Student: The target is a gene transfer agent family protein from Pseudomonadota: MTPSQTIIHEATRTFAVTDTKGRSLLLRRLTALDTLRLFKAAGPELAQNEAWLGMAGLAFSVVEISGVPIPAPKSEAQIEGIIERLGDEGLAAIASALKPNEADPTAGSDVGNSLGTPS

The starting nanobody is: EVQLVESGGGLVQPGGSLTLSCAASGSKFGPLAEAWYRQAPGKKRELVAGIIRSGGTEYADSVKGRFTISRDNAKNSVYLQMNSLRAEDTAVYYCAVITSDGRLKFHWGQGTLVTVSS

The two are predicted to dock like this:
């Protein structure tokens, strides 16, 4: 089978962080299409819950926990299982690592709005 | 506020085709995605097809190869071409516009009934 050329084409690579429990989390950046996949896995009521959606997006970013591969979730239950497994420590580490400023090693001092909101 | 008006629903025989249309009005703020959902009696509302601004699409497994979502940005409209319709496609179909201007929000139309019956 062809290697992961789609990941290279999207300019997305995996990278690792360590949470405060000492777990290594292998992450990837989500595409806009991953948002539709999240909506497919979850019903629209949960997708409109901003806190749940935020945590679900972090769960979708996880490729491995402590070297153990995590399959892409396909249901609300699978998403919530990953969230529970990550806990506050995992979610915080992933959230910090996926900020747009954290993806650029030269921009680490900016704590302003990093979500690219229109203005 | 965003107002969405679906059209194109109706009664059709199995194997037939329909095109659903959704026109958006009120706000022209660039949406994150547009989608069609459906809800059959006694079932949860489910994603049928979605399209993002760049043109990427996602489909429910049960409709792949039969349904096609498309968008006309000039008309602020989204379409669902439904071919090879089956009885299990009978549902109320809802247009949704998904926006993100600091938080994710769904805007829903009123729904249009599709009945597939011989």
């Amino acid at each position: 089978m062809t290697p992961s050329q789609t990941i290279i084409h999207e300019a997305t690579r995996t990278f690792a962080v360590t949470d405060t429990k000492g777990r290594s989390l292998l992450l990837r950046r989500l595409t806009a299409l991953d948002t539709l996949r999240l909506f497919k896995a979850a019903g629209p009521e949960l997708a409109q819950n901003e806190a749940w959606l935020g945590m679900a997006g972090l769960a979708f970013s996880v490729v491995e926990i402590s070297g153990v591969p995590i399959p892409a979730p396909k249901s609300e239950a699978q998403i919530e299982g990953i969230i529970e497994r990550l806990g506050d420590e995992g979610l915080a580490a992933i959230a910090s690592a996926l900020k747009p400023n954290e993806a650029d090693p030269t921009a680490g001092s900016d704590v302003g709005n990093s979500l690219g909101t229109p203005s | 506020e965003v107002q969405l008006v679906e059209s194109g629903g109706g009664l059709v025989q199995p194997g037939g085709s329909l095109t659903l249309s959704c026109a958006a009005s009120g706000s022209k703020f660039g949406p994150l995605a547009e989608a069609w959902y459906r809800q059959a009696p006694g079932k949860k509302r489910e994603l049928v097809a979605g399209i993002i601004r760049s043109g990427g699409t996602e489909y429910a497994d049960s409709v792949k190869g039969r349904f096609t979502i498309s968008r006309d940005n000039a008309k602020n409209s989204v379409y669902l071409q439904m071919n090879s319709l089956r009885a299990e496609d009978t549902a109320v179909y809802y247009c949704a516009v998904i926006t993100s201007d600091g938080r994710l929000k769904f805007h829903w139309g009123q729904g249009t009934l599709v009945t597939v019956s011989s």

Tutor: All structures and effects on binding described here are computed predictions, not laboratory measurements.

Student: Numbering each chain sequentially, what does the binder replacement E58Q do?

Tutor: Glu58, in CDR2, lies against target Leu36, Arg37 and Lys40 and forms a salt bridge with that lysine. The mutant ranks far worse than the starting design and cannot be placed reliably on the target. Glutamine keeps the size but removes the charge, so the salt bridge probably matters.

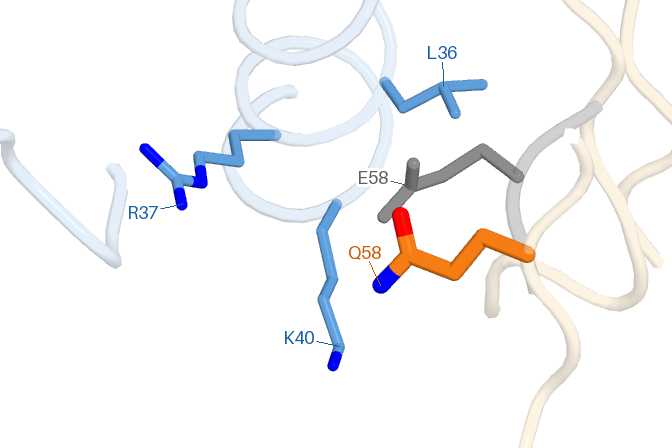
E58Q is shown beside target Leu36, Arg37 and Lys40, with the old side chain gray, the new one orange and target residues blue. Dashes in these pictures mark polar contacts in a single prediction; the description keeps to bonds found in a majority of the models.

Student: What about I98P in CDR3?

Tutor: Ile98 rests on target Phe39. With proline, the design ranks far worse and has no dependable docking position. Proline likely gives up hydrophobic contact and may distort the loop's backbone.

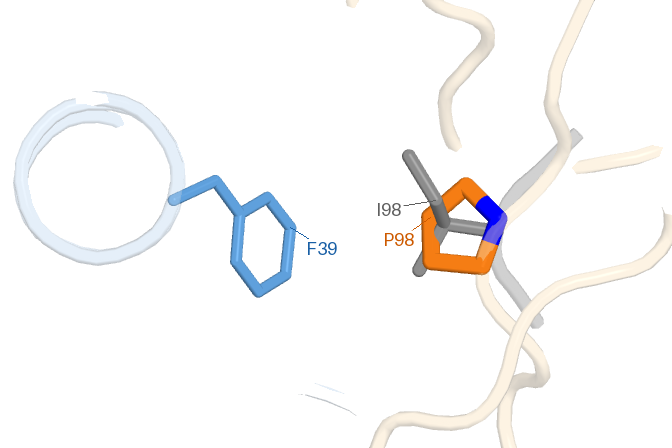
I98P is shown with target Phe39.

Student: How do G50A and E58R fare together?

Tutor: Gly50 in CDR2 grazes target Leu36, while Glu58 pairs with target Lys40. This mutant ranks worse, and its placement is uncertain. Arginine would bring positive charge to an already positive patch, though its effect cannot be separated from the alanine's.

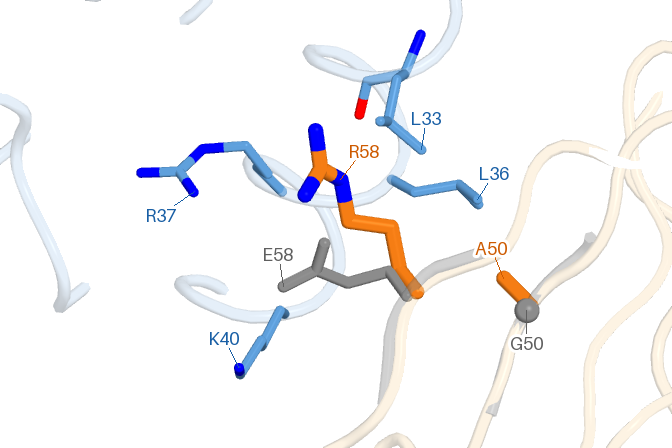
E58R and G50A appear with target Leu33, Leu36, Arg37 and Lys40.

Student: And R103Y?

Tutor: Arg103 in CDR3 leans on target Glu50 and makes a salt bridge with it. The replacement ranks far worse, with no trustworthy complex to inspect. Tyrosine cannot supply the positive charge, which is a plausible cause.

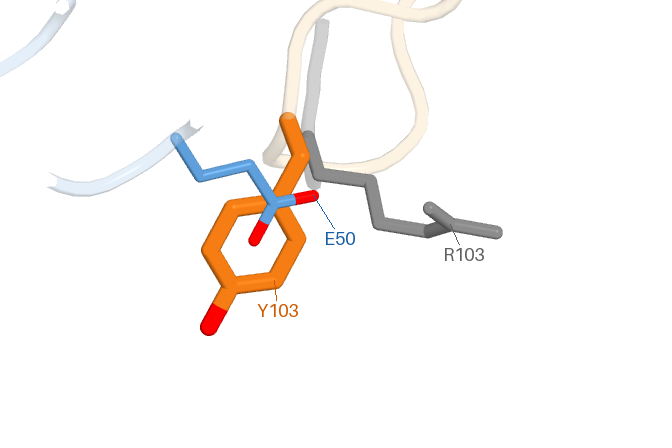
R103Y is drawn beside target Glu50.

Student: What happens with F106Y?

Tutor: Phe106 in CDR3 sits among target Phe39, Pro44, Ala47 and Gln48. Adding a hydroxyl makes the design rank far worse and leaves its docking unresolved. Perhaps this largely nonpolar spot lacks the room or a hydrogen-bond partner for that group.

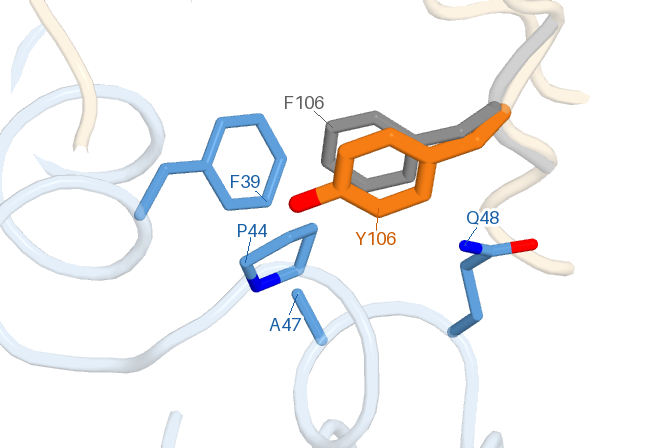
F106Y is shown among target Phe39, Pro44, Ala47 and Gln48.

Student: Suppose A33I, G50L and I98Y are combined.

Tutor: Binder Ala33, in CDR1, and Gly50 both brush target Leu36, and Ile98 meets target Phe39. The combination ranks far worse, without a reliable arrangement of the chains. Every replacement adds bulk facing the same target helix, so crowding is likely, but none can be blamed individually.

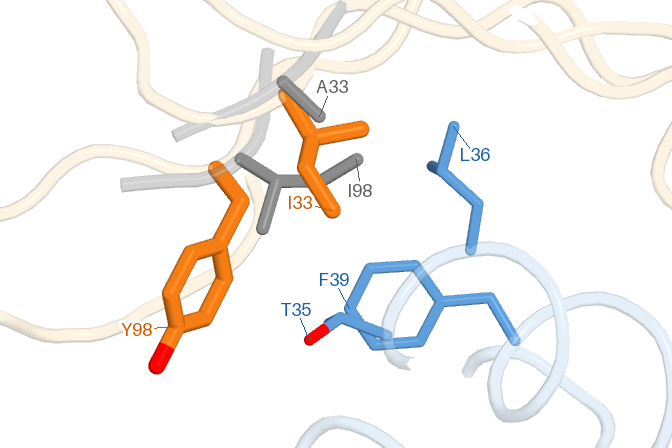
I98Y and A33I appear with target Thr35, Leu36 and Phe39.

Student: What about G50Y with G56L?

Tutor: Both CDR2 glycines lightly touch target Leu36, and Gly56 also skims target Leu33. This pair ranks far worse and gives no clear binding position. Large side chains may not fit here, or the loop may rely on the flexibility of one of these glycines.

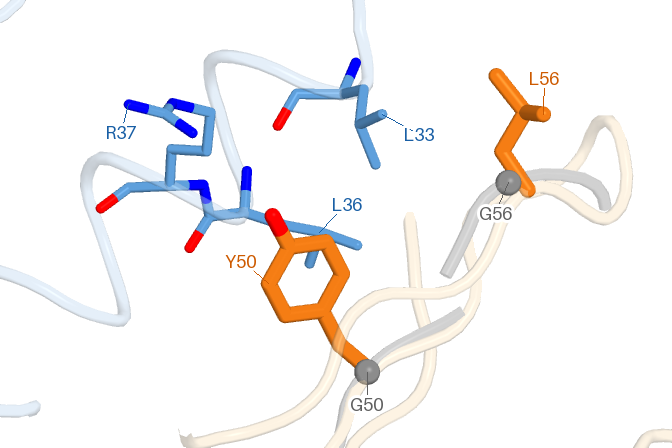
G50Y and G56L are drawn with target Leu33, Leu36 and Arg37.

Student: And L32E with R103N?

Tutor: Binder Leu32 in CDR1 just reaches target Thr35, and Arg103 pairs with target Glu50. The mutant ranks far worse, and its contacts cannot be trusted. Losing that salt bridge would fit the R103Y result, although the new glutamate may also contribute.

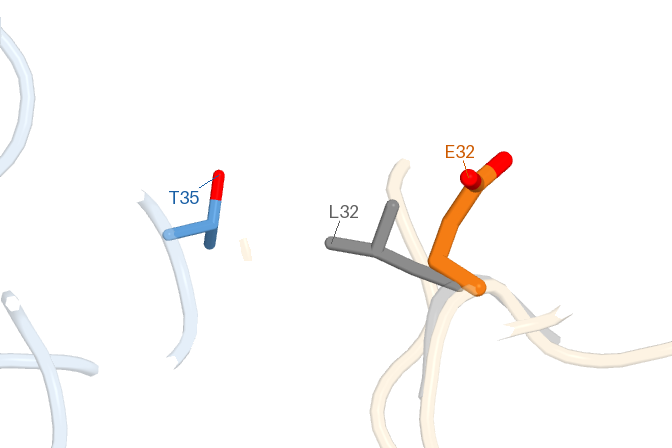
L32E is shown beside target Thr35.

Student: What does I52T do?

Tutor: Ile52 in CDR2 presses against target Ala32, Leu33 and Leu36. The mutant ranks better and becomes the parent sequence, the basis for further replacements and comparisons. Threonine touches the same residues, so these contacts do not explain the gain. Its smaller branched side chain may let the loop settle more comfortably against the helix.

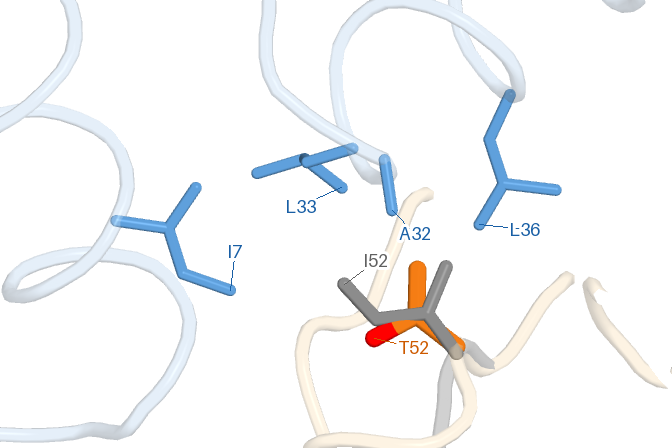
I52T appears with target Ile7, Ala32, Leu33 and Leu36.

Student: How does T57A compare with that parent sequence?

Tutor: Thr57 in CDR2 makes only glancing contact with target Leu33. Alanine ranks worse. It keeps the same faint contact, so the interface offers no clear reason; threonine may help support the binder's own shape.

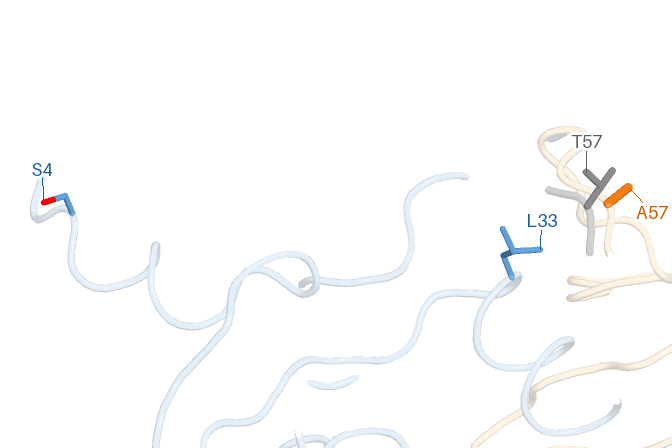
T57A is drawn with target Ser4 and Leu33.

Student: What about G56E plus E58D?

Tutor: Gly56 grazes target Leu33 and Leu36. Glu58 lies against target Leu36, Arg37 and Lys40, and in this parent sequence it forms salt bridges with both basic residues. The pair ranks far worse, with no dependable placement. Aspartate's shorter reach or the added bulk and charge at position 56 could be responsible.

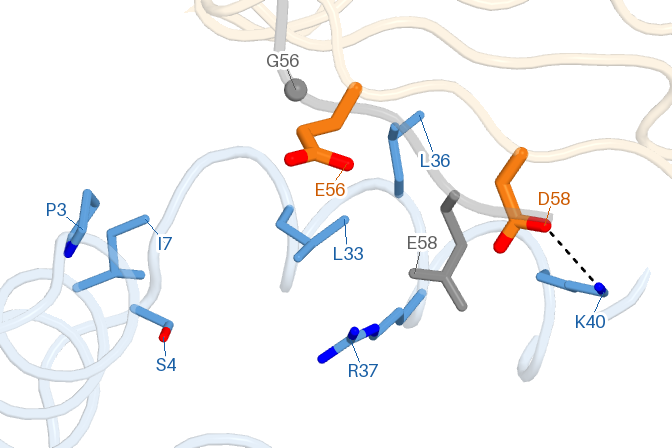
E58D and G56E are shown with target residues including Leu33, Leu36, Arg37 and Lys40.

Student: And E58D alone?

Tutor: This shortens the same glutamate that bridges to target Arg37 and Lys40. It also ranks far worse and leaves the complex uncertain, so the shortening is enough to do harm in this parent sequence. Presumably the negative charge must also sit at a suitable distance.

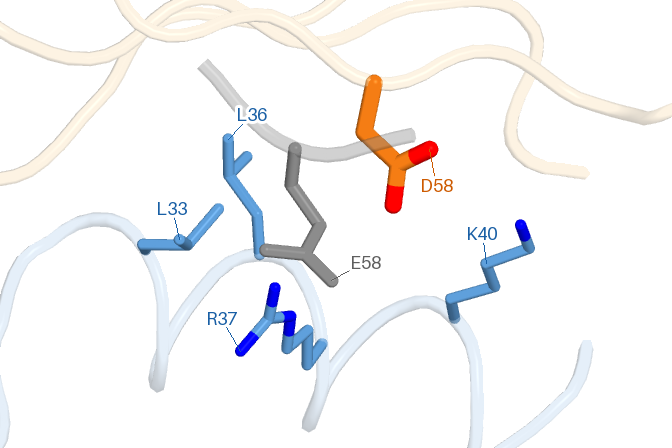
E58D appears beside target Leu33, Leu36, Arg37 and Lys40.

Student: How about G56P with Y59E?

Tutor: Gly56 brushes target Leu33 and Leu36, while Tyr59 in CDR2 has a backbone hydrogen bond to target Lys40. The result ranks worse. Pro56 now rests on target Leu33 and Glu59 keeps the hydrogen bond, so the contacts give little explanation. A stiffer loop or the missing aromatic ring might be the cost.

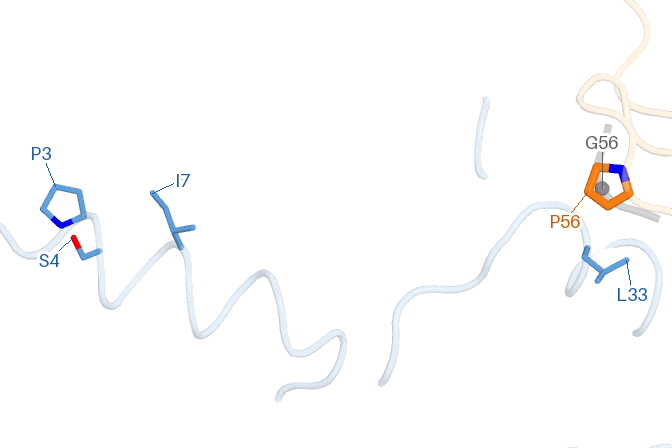
G56P is drawn with target Pro3, Ser4, Ile7 and Leu33.

Student: What comes of A33M, E58Y and S100N?

Tutor: Binder Ala33 now sits against target Leu36, Glu58 pairs with target Arg37 and Lys40, and Ser100 in CDR3 has no consistent partner. This mutant ranks far worse and cannot be docked with confidence. Removing the acid at position 58 is again a suspect, and methionine may crowd the helix.

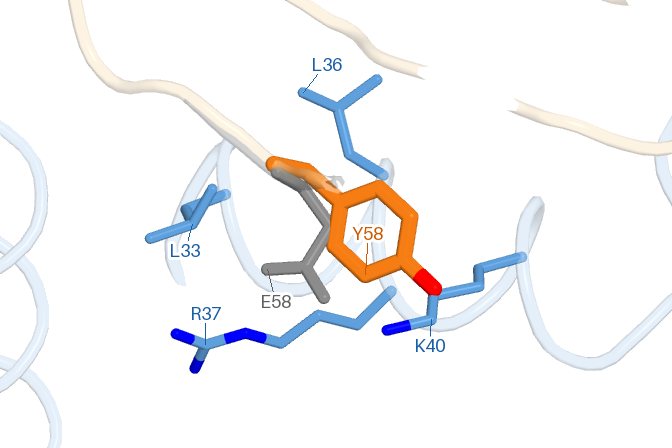
E58Y is shown with target Leu33, Leu36, Arg37 and Lys40.

Student: And G55I, I98V and L104Y together?

Tutor: Gly55 in CDR2 makes no lasting contact. Ile98 touches target Phe39, and Leu104 in CDR3 touches target Phe39 and Leu53. The combination ranks worse.

Ile55 still lacks a steady partner, Val98 keeps its contact, and Tyr104 adds target Thr35 and Leu38. The binder also shifts: its Lys44 meets target Glu45, its Trp108 moves from target Pro44 to Gln48, and its Tyr37 and Phe106 lose target Pro44 and Gln48, respectively. The larger ring may push the binder into a less favorable fit, though its role is not isolated.

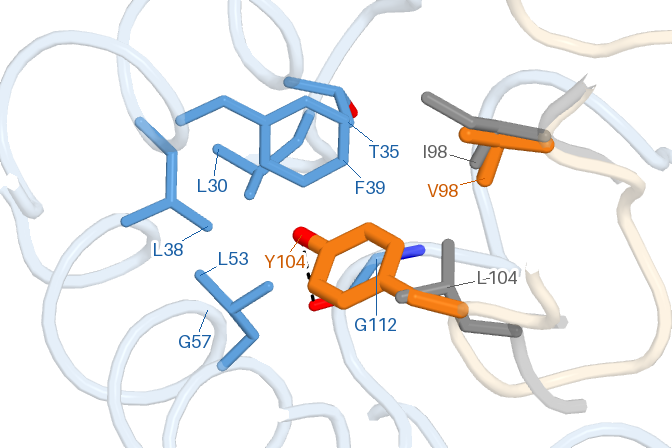
L104Y and I98V appear with target residues including Thr35, Leu38, Phe39 and Leu53.

Student: What about R103Y with K105H?

Tutor: Arg103 holds the salt bridge to target Glu50, while its CDR3 neighbor Lys105 has no stable contact. The mutant ranks far worse, with its position on the target unresolved. As with the other replacements of Arg103, lost charge pairing is the likely reason.

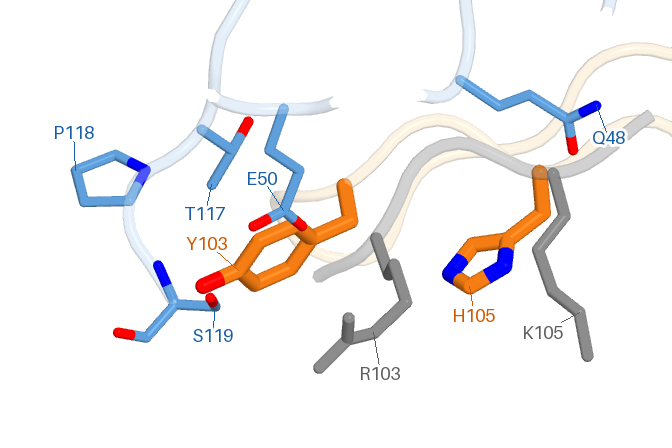
R103Y and K105H are drawn with target residues including Gln48 and Glu50.

Student: How do E34T, S100Y and F106L fare?

Tutor: Neither Glu34 in CDR1 nor Ser100 touches the target consistently, and Phe106 currently lies against target Phe39, Ala47 and Gln48. This mutant ranks better, so all three replacements join I52T in the parent sequence.

Thr34 still has no regular partner, Tyr100 reaches target Ser114 and Leu115, and Leu106 keeps only target Phe39. The binder moves, bringing its Leu47 onto target Phe39 and its Leu104 onto target Thr35. Its Tyr37 and Trp108 leave target Pro44, and its Asp61 loses a salt bridge with target Lys40. The new tyrosine contacts and the repacking around target Phe39 may outweigh those losses, but no single replacement can take the credit.

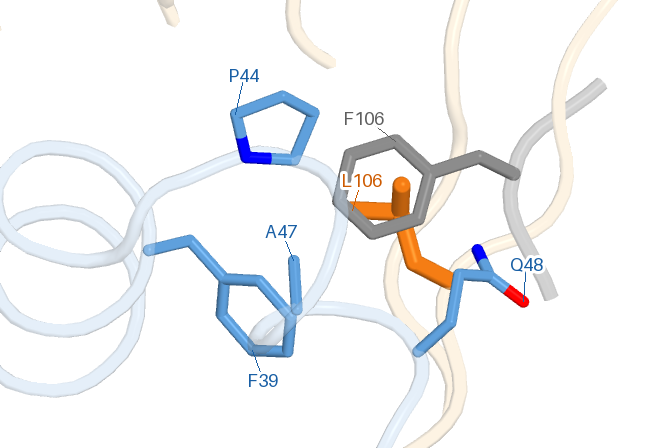
F106L is shown with target Phe39, Pro44, Ala47 and Gln48.

Student: What do G56E and E58D do in this parent sequence?

Tutor: Gly56 still skims target Leu33 and Leu36, and Glu58 touches and forms salt bridges with target Arg37 and Lys40. Here the pair ranks better and is kept.

Glu56 lies against target Leu33, while Asp58 retains both salt bridges and rests on target Lys40. Target Leu36 loses contact with binder Thr52 and gains it with Ile98. Since the same pair ranks far worse in the earlier parent sequence, its effect depends on the other residues present. The binder's shifted position may let a shorter acid reach the basic patch and leave room at position 56.

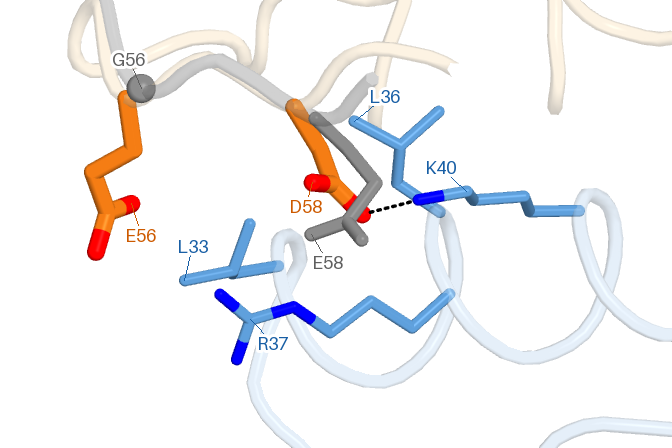
E58D and G56E appear with target Leu33, Leu36, Arg37 and Lys40.

Student: Which design is best overall?

Tutor: The one carrying E34T, I52T, G56E, E58D, S100Y and F106L: EVQLVESGGGLVQPGGSLTLSCAASGSKFGPLATAWYRQAPGKKRELVAGITRSGETDYADSVKGRFTISRDNAKNSVYLQMNSLRAEDTAVYYCAVITYDGRLKLHWGQGTLVTVSS

It ranks far better than the starting design, and its interface is predicted with moderate confidence.

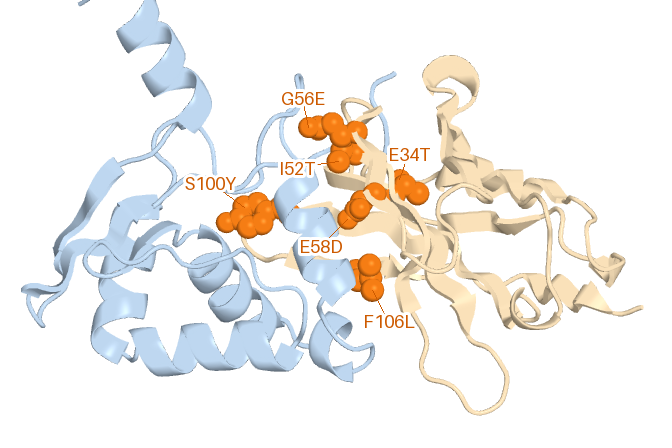
The whole final complex is shown with the target pale blue, the binder pale orange and the side chains that differ from the start as orange spheres.

Student: So what does this target want from a binder?

Tutor: The predictions favor a hydrophobic center flanked by charge pairs. Binder Leu47, Ile98, Leu104 and Leu106 gather around target Phe39, while binder Ala33 and Ile98 cover target Leu36. Position 58 favors an acid facing target Arg37 and Lys40, with the preferred length depending on the surrounding sequence. Position 103 favors arginine facing target Glu50, which binder Lys105 also pairs with in the best design.

Threonine is preferred to isoleucine at position 52, beside target Ala32 and Leu33. Binder Tyr100 ends up against target Asp104, with a backbone hydrogen bond to target Asn113, though its benefit is seen only in combination.

The predictions argue against removing the charge at 58 or 103, and against proline at 98, tyrosine at 106 or alanine at 57. Combinations that enlarge binder positions 33 or 50 also rank poorly. They favor overall fit above added contact, so a replacement that ranks worse in one setting can deserve another look once the binder sits differently.